The target is a metallopeptidase family protein from Chloroflexota: MISISREQFESLVREALSQLPNEVRNHLNNVDVVVDGSASTSQLVGTGIPNEMELLGLYEGIPLTERYGYDLVLPDKITLFQKPIETICETQEQITEEIKATIVHEIGHHFGIDDDRLHNLGL

The starting binder is a nanobody, numbered sequentially along its chain: QWQLVESGGGLVQAGGSLRLSCTASGFTVSGYLMGWYRQTAGNEREWVAFIFRSGSTNYADSVKGRFTISRDNAKNTVYLQMNSLKPEDTAVYYCATIRHGRPTRISWGQGTPVTVSS

Co-folded model of the target and the binder:
Amino acid sequence: MISISREQFESLVREALSQLPNEVRNHLNNVDVVVDGSASTSQLVGTGIPNEMELLGLYEGIPLTERYGYDLVLPDKITLFQKPIETICETQEQITEEIKATIVHEIGHHFGIDDDRLHNLGL
Amino acid sequence: QWQLVESGGGLVQAGGSLRLSCTASGFTVSGYLMGWYRQTAGNEREWVAFIFRSGSTNYADSVKGRFTISRDNAKNTVYLQMNSLKPEDTAVYYCATIRHGRPTRISWGQGTPVTVSS
């Protein structure tokens, strides 16, 4: 287990983003990548995951019908949960690799890229 | 299709020993973090032990010095050696790994029950 500052964690997120394959990176043009310490109650309820330390990453799309009818356009987002990720890692390099794996697979599964194709992209 | 199958649970007297096994299919255990969780009736699953890709290990304080996690890459299997068992170790034990996407989370097999009698 390792513990680092939010600033250091966000630096590792930027490093991970720079290492993504082009197919995955192209999907991120309209997707925010954000960091929280751990999942919120609403995220745990929405995923059916009972413990915040069990959820490491989550892709969320926000339908237009849930935006109070004010026609606000919000990008989809991927949230990385710092505390669970730190718990399963020993080094900052392992955190970068876990962030990459999380982003690649959240994007891949959302946009229909199967696991075999993701492995062929080196991930 | 990833699958984890736990085995080796049973009834044992306090002070005794038991070895749990977790056989993986659909992936190679050496390429992933592997671990064990346990759950008592009416409670959330709790972490017990991890073995990292590097082979280093980490343990919950309640089991340090009594439990040992290991892996056998040739058999694609992870073990939990449980020594000096106590009645409070009674639980269903789950083998675990990280599954990425939909969402990225800790995922478990079906579990193997362990009962430690006094």

Every structure and binding outcome here comes from computational prediction rather than measurement.

Q: The binder's T57, in CDR2, has no steady target contact, while its P103, in CDR3, rests against target T47, L55 and L58. How do T57L and P103G together affect binding strength?

A: Predicted binding strength increases, and both swaps are kept. L57 and G103 touch the target only lightly, but binder Y32, S56 and R105 gain hydrogen bonds. Glycine may let the loop settle better, though neither swap is tested alone.

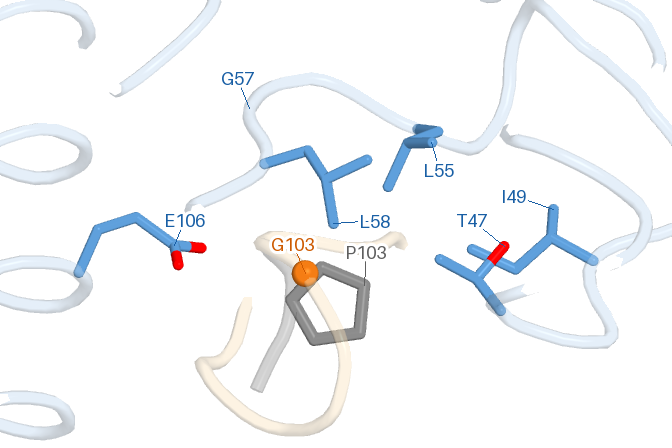
P103G near target T47, L55 and L58, with the old side chain gray, the new residue orange and the target blue. Dashes in these pictures mark polar contacts in a single prediction; some don't hold up in repeat predictions, and the text doesn't count them.

Q: In CDR3, binder R105 hydrogen-bonds to the target's T47 backbone and lies against its I49. Does R105Y favour binding or disfavour it?

A: The prediction disfavours it, so arginine stays. Tyrosine contacts target I49 and L55 but loses the hydrogen bond, which probably matters more.

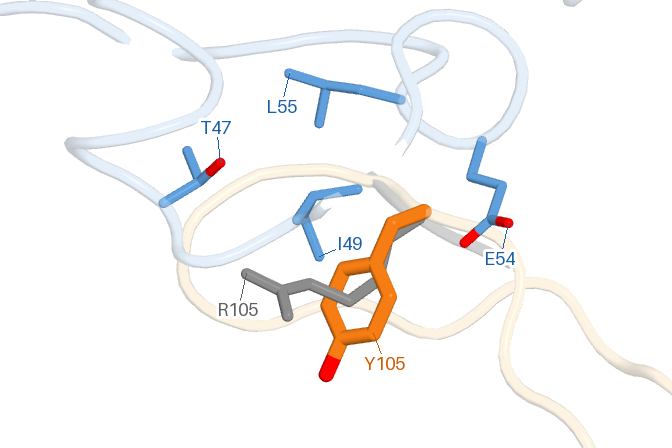
R105Y near target T47, I49 and L55.

Q: R105F replaces the same arginine, beside target T47 and I49, with a nonpolar ring. Is the effect on affinity positive, negative or null?

A: Negative, as computed, and the swap is dropped. Phenylalanine also meets target I49 and L55 without bonding to T47, suggesting that this spot needs arginine's long, flexible hydrogen-bond donor.

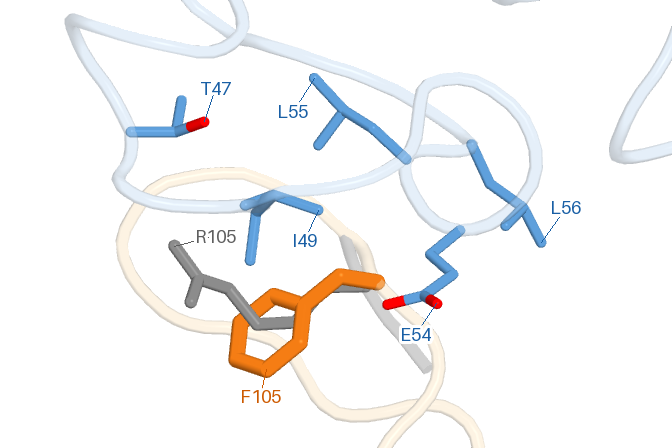
R105F near target T47, I49 and L55.

Q: In CDR3, binder H100 contacts target H105 and H109, while binder G103 grazes target L55, G57, L58 and E106. Does H100P with G103D raise binding?

A: It doesn't; predicted binding falls, and neither is kept. P100 retains only target H105, and D103 meets target T47 and L55. Proline may constrain the loop, or aspartate may sit poorly near the target's acidic E106.

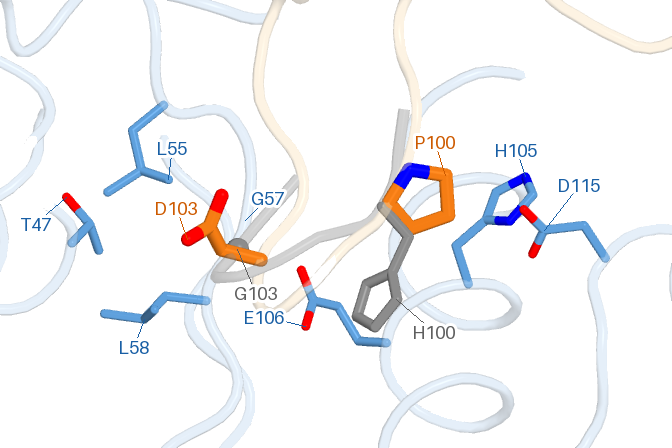
H100P and G103D near target T47, L55, H105 and E106.

Q: Binder T104, in CDR3, pairs backbones with target L56 and G57, touches target T102 and hydrogen-bonds to target E106. How would T104A change engagement?

A: It strengthens modelled engagement and is kept. Alanine preserves the backbone pairing while giving up the T102 contact and the side-chain bond to E106. The backbones of binder G101 and G103 now bond to E106, perhaps because a smaller neighbour lets them approach.

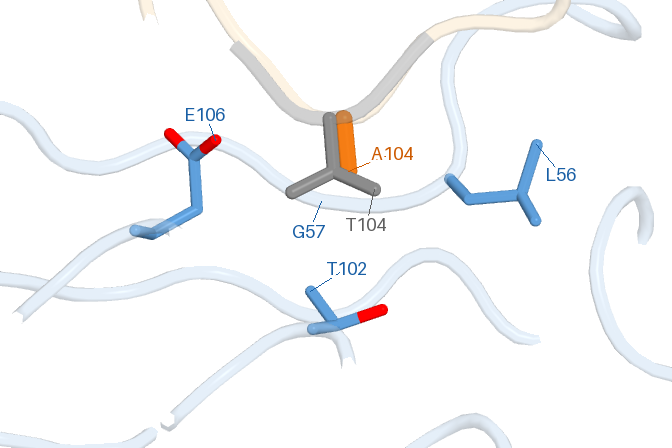
T104A near target L56, G57, T102 and E106.

Q: Binder R53, in CDR2, hydrogen-bonds to target E97 and G122 and leans on target L123. Binder G103 bonds to target E106. What do R53H and G103M do to binding strength?

A: Predicted strength decreases sharply, and both are discarded. H53 only skims target G122 and L123. M103 keeps the backbone bond and contacts target T47, I49 and L55. Lost CDR2 bonds, added CDR3 bulk or both could be responsible.

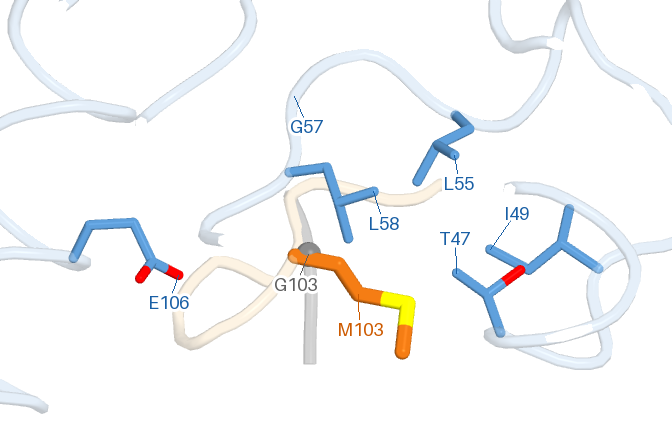
G103M near target T47, I49, L55 and E106.

Q: Binder L57 brushes target Q94, and binder I98, in CDR3, sits against target L56. Does L57D with I98L favour binding or disfavour it?

A: It strongly disfavours predicted binding, so neither stays. The D57 backbone bonds to Q94 and L98 still meets L56, but binder Y32 loses contact with target H105, and binder W47 loses its bond to target T87. These changes don't clearly explain so large a drop.

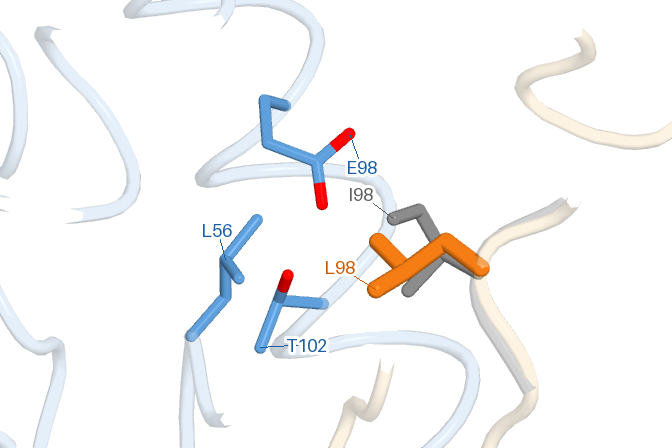
I98L near target L56, E98 and T102.

Q: Binder S30, in CDR1, has no lasting target contact, and binder F50, in CDR2, lies against target I88. Is the effect of S30R with F50L on affinity positive, negative or null?

A: Positive in the prediction, and both are carried forward. R30 hydrogen-bonds to target H119. L50 still contacts I88, now joined by the binder's framework W47, for which the smaller leucine may make room.

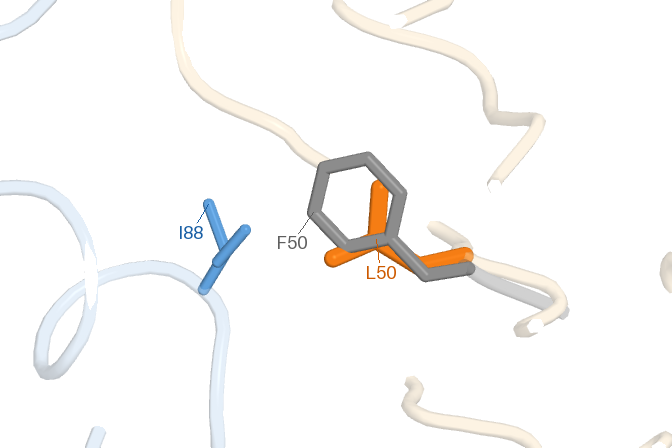
F50L beside target I88.

Q: Binder Y32, in CDR1, hydrogen-bonds to target D115, and the backbone of binder G101, in CDR3, bonds to target E106. Does Y32R with G101R raise binding?

A: It doesn't; computed binding is about flat, and the best design so far stands. R32 forms a salt bridge with D115, while R101 loses the E106 bond and merely grazes target H109. Gain and loss may cancel.

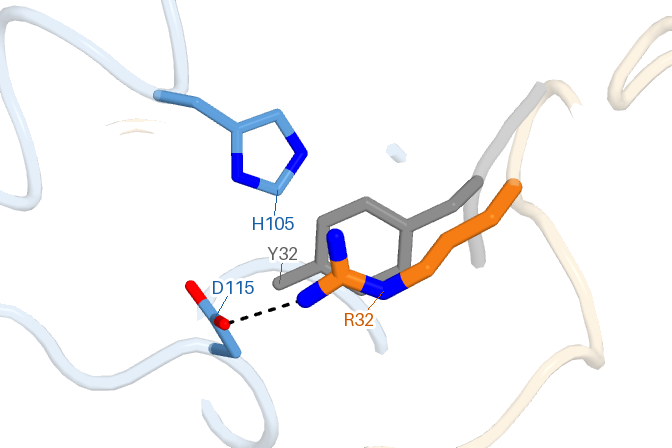
Y32R near target H105 and D115.

Q: Binder S56, in CDR2, hydrogen-bonds to target Q94. Binder I106, in CDR3, pairs backbones with target E54 and touches target L56. How would S56F with I106V change engagement?

A: It greatly weakens modelled engagement, and both are dropped. F56 contacts target E93 and Q94 without the hydrogen bond, while the shorter V106 holds E54 but no longer reaches L56. Either loss could matter.

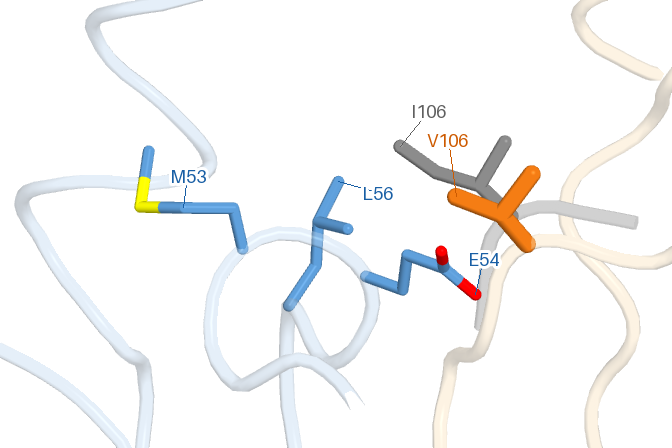
I106V near target M53, E54 and L56.

Q: Binder R30 lies against target H119 and hydrogen-bonds to it. What is the impact of the reversal R30S on binding strength?

A: Predicted strength is essentially unaffected, and R30 stays. Serine loses the H119 contact at little cost, which points to F50L as the source of that earlier pair's gain.

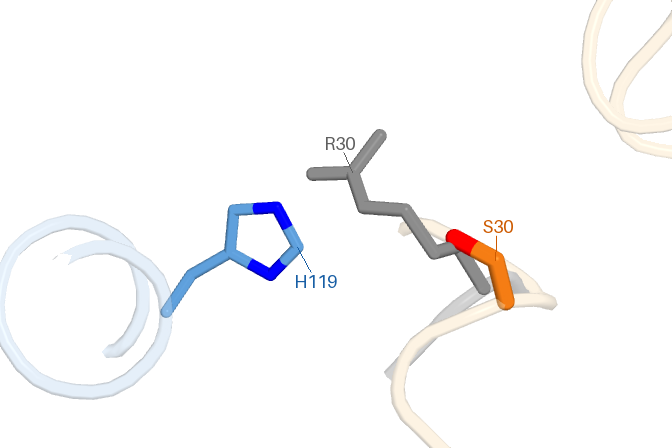
R30S near target H119.

Q: Binder G103 bonds to target E106 through its backbone. Does G103N alone favour binding or disfavour it?

A: The computation disfavours it, so glycine remains. Asparagine contacts target L55 and L58, but binder positions 101 and 103 both lose their backbone bonds to E106. A side chain here probably disturbs the loop's fit.

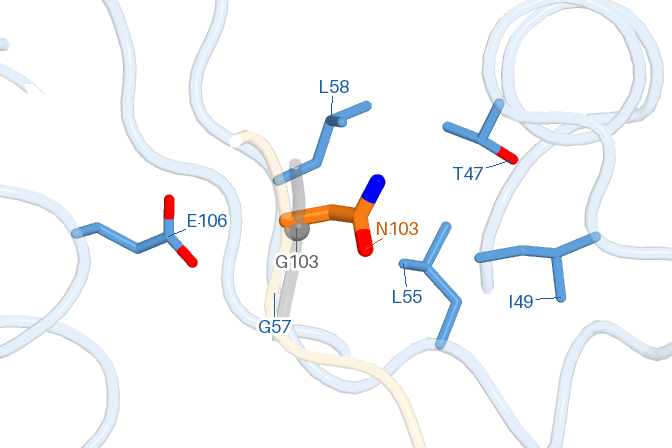
G103N near target L55, L58 and E106.

Q: Binder L50 touches target I88, and binder G103 bonds to target E106. Is the effect of L50F with G103A on affinity positive, negative or null?

A: Negative, as predicted, and neither is kept. F50 still meets I88, but binder W47 loses target T87 and I88. A103 makes only glancing contacts, and both it and binder G101 lack the E106 bond. Earlier trials suggest that either swap could contribute.

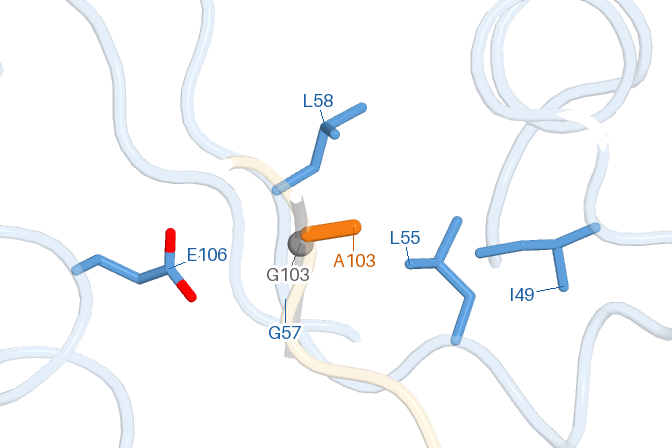
G103A near target L55, G57, L58 and E106.

Q: Binder R102, in CDR3, lightly touches target G46, T47 and L58. Does R102Q raise binding?

A: It doesn't; predicted binding is roughly level, and arginine stays. Glutamine also just skims T47 and L58, so neither side chain seems to contribute much.

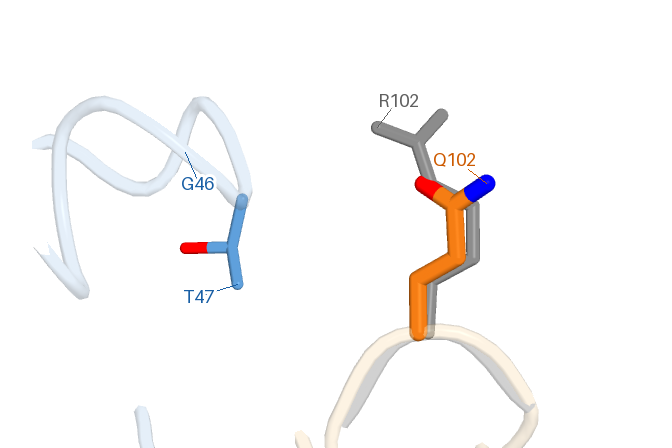
R102Q near target G46 and T47.

Q: Binder A104 pairs backbones with target L56 and G57. How would A104D change engagement?

A: It weakens modelled engagement, so alanine is retained. Aspartate keeps the pairing and hydrogen-bonds to target T102, but brings negative charge near target E98 and E106. Binder G101 also loses its E106 bond. Repulsion and extra bulk likely outweigh the new contacts.

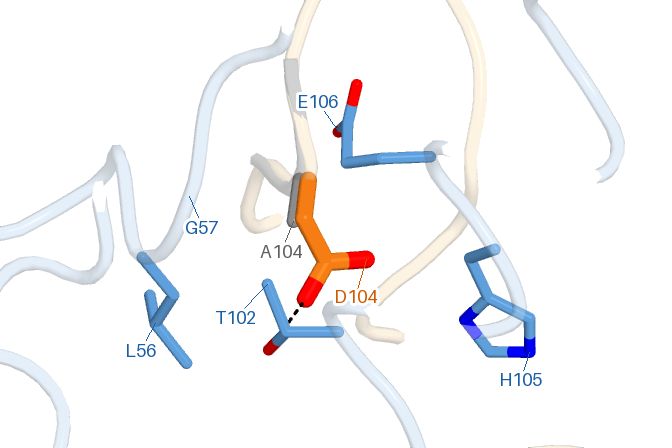
A104D near target L56, G57, T102 and E106.

The best design overall carries S30R, F50L, T57L, P103G and T104A, and is predicted to bind far better than the start: QWQLVESGGGLVQAGGSLRLSCTASGFTVRGYLMGWYRQTAGNEREWVALIFRSGSLNYADSVKGRFTISRDNAKNTVYLQMNSLKPEDTAVYYCATIRHGRGARISWGQGTPVTVSS

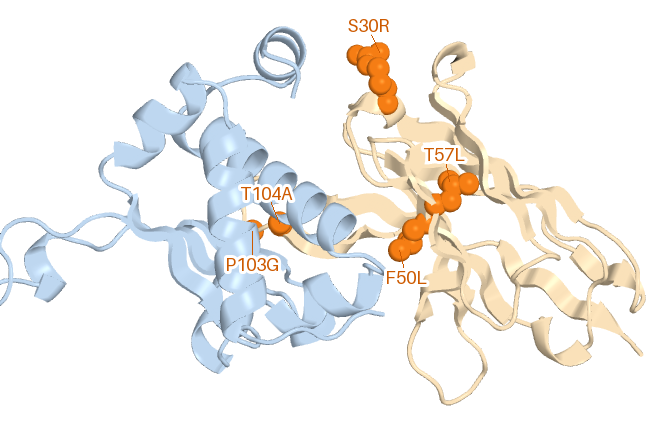
The final complex, with the target pale blue, the binder pale orange and side chains that differ from the start as orange spheres.

The predictions favour a CDR3 that lays its backbone against target E54, L56, G57 and E106. That fit appears best with glycine at binder position 103 and alanine at 104. Larger residues at either are best avoided, as is negative charge near target E98 and E106. At binder position 105, arginine reaching the target's T47 backbone does better than tyrosine or phenylalanine.

At target I88, the predictions prefer leucine to phenylalanine at binder position 50, alongside binder W47. They also support keeping the binder's hydrogen-bonding R53 and S56, near target E97 and Q94, and its hydrophobic I98 and I106 against target L56, though that evidence comes only from paired swaps. Binder positions 30 and 102 appear more tolerant.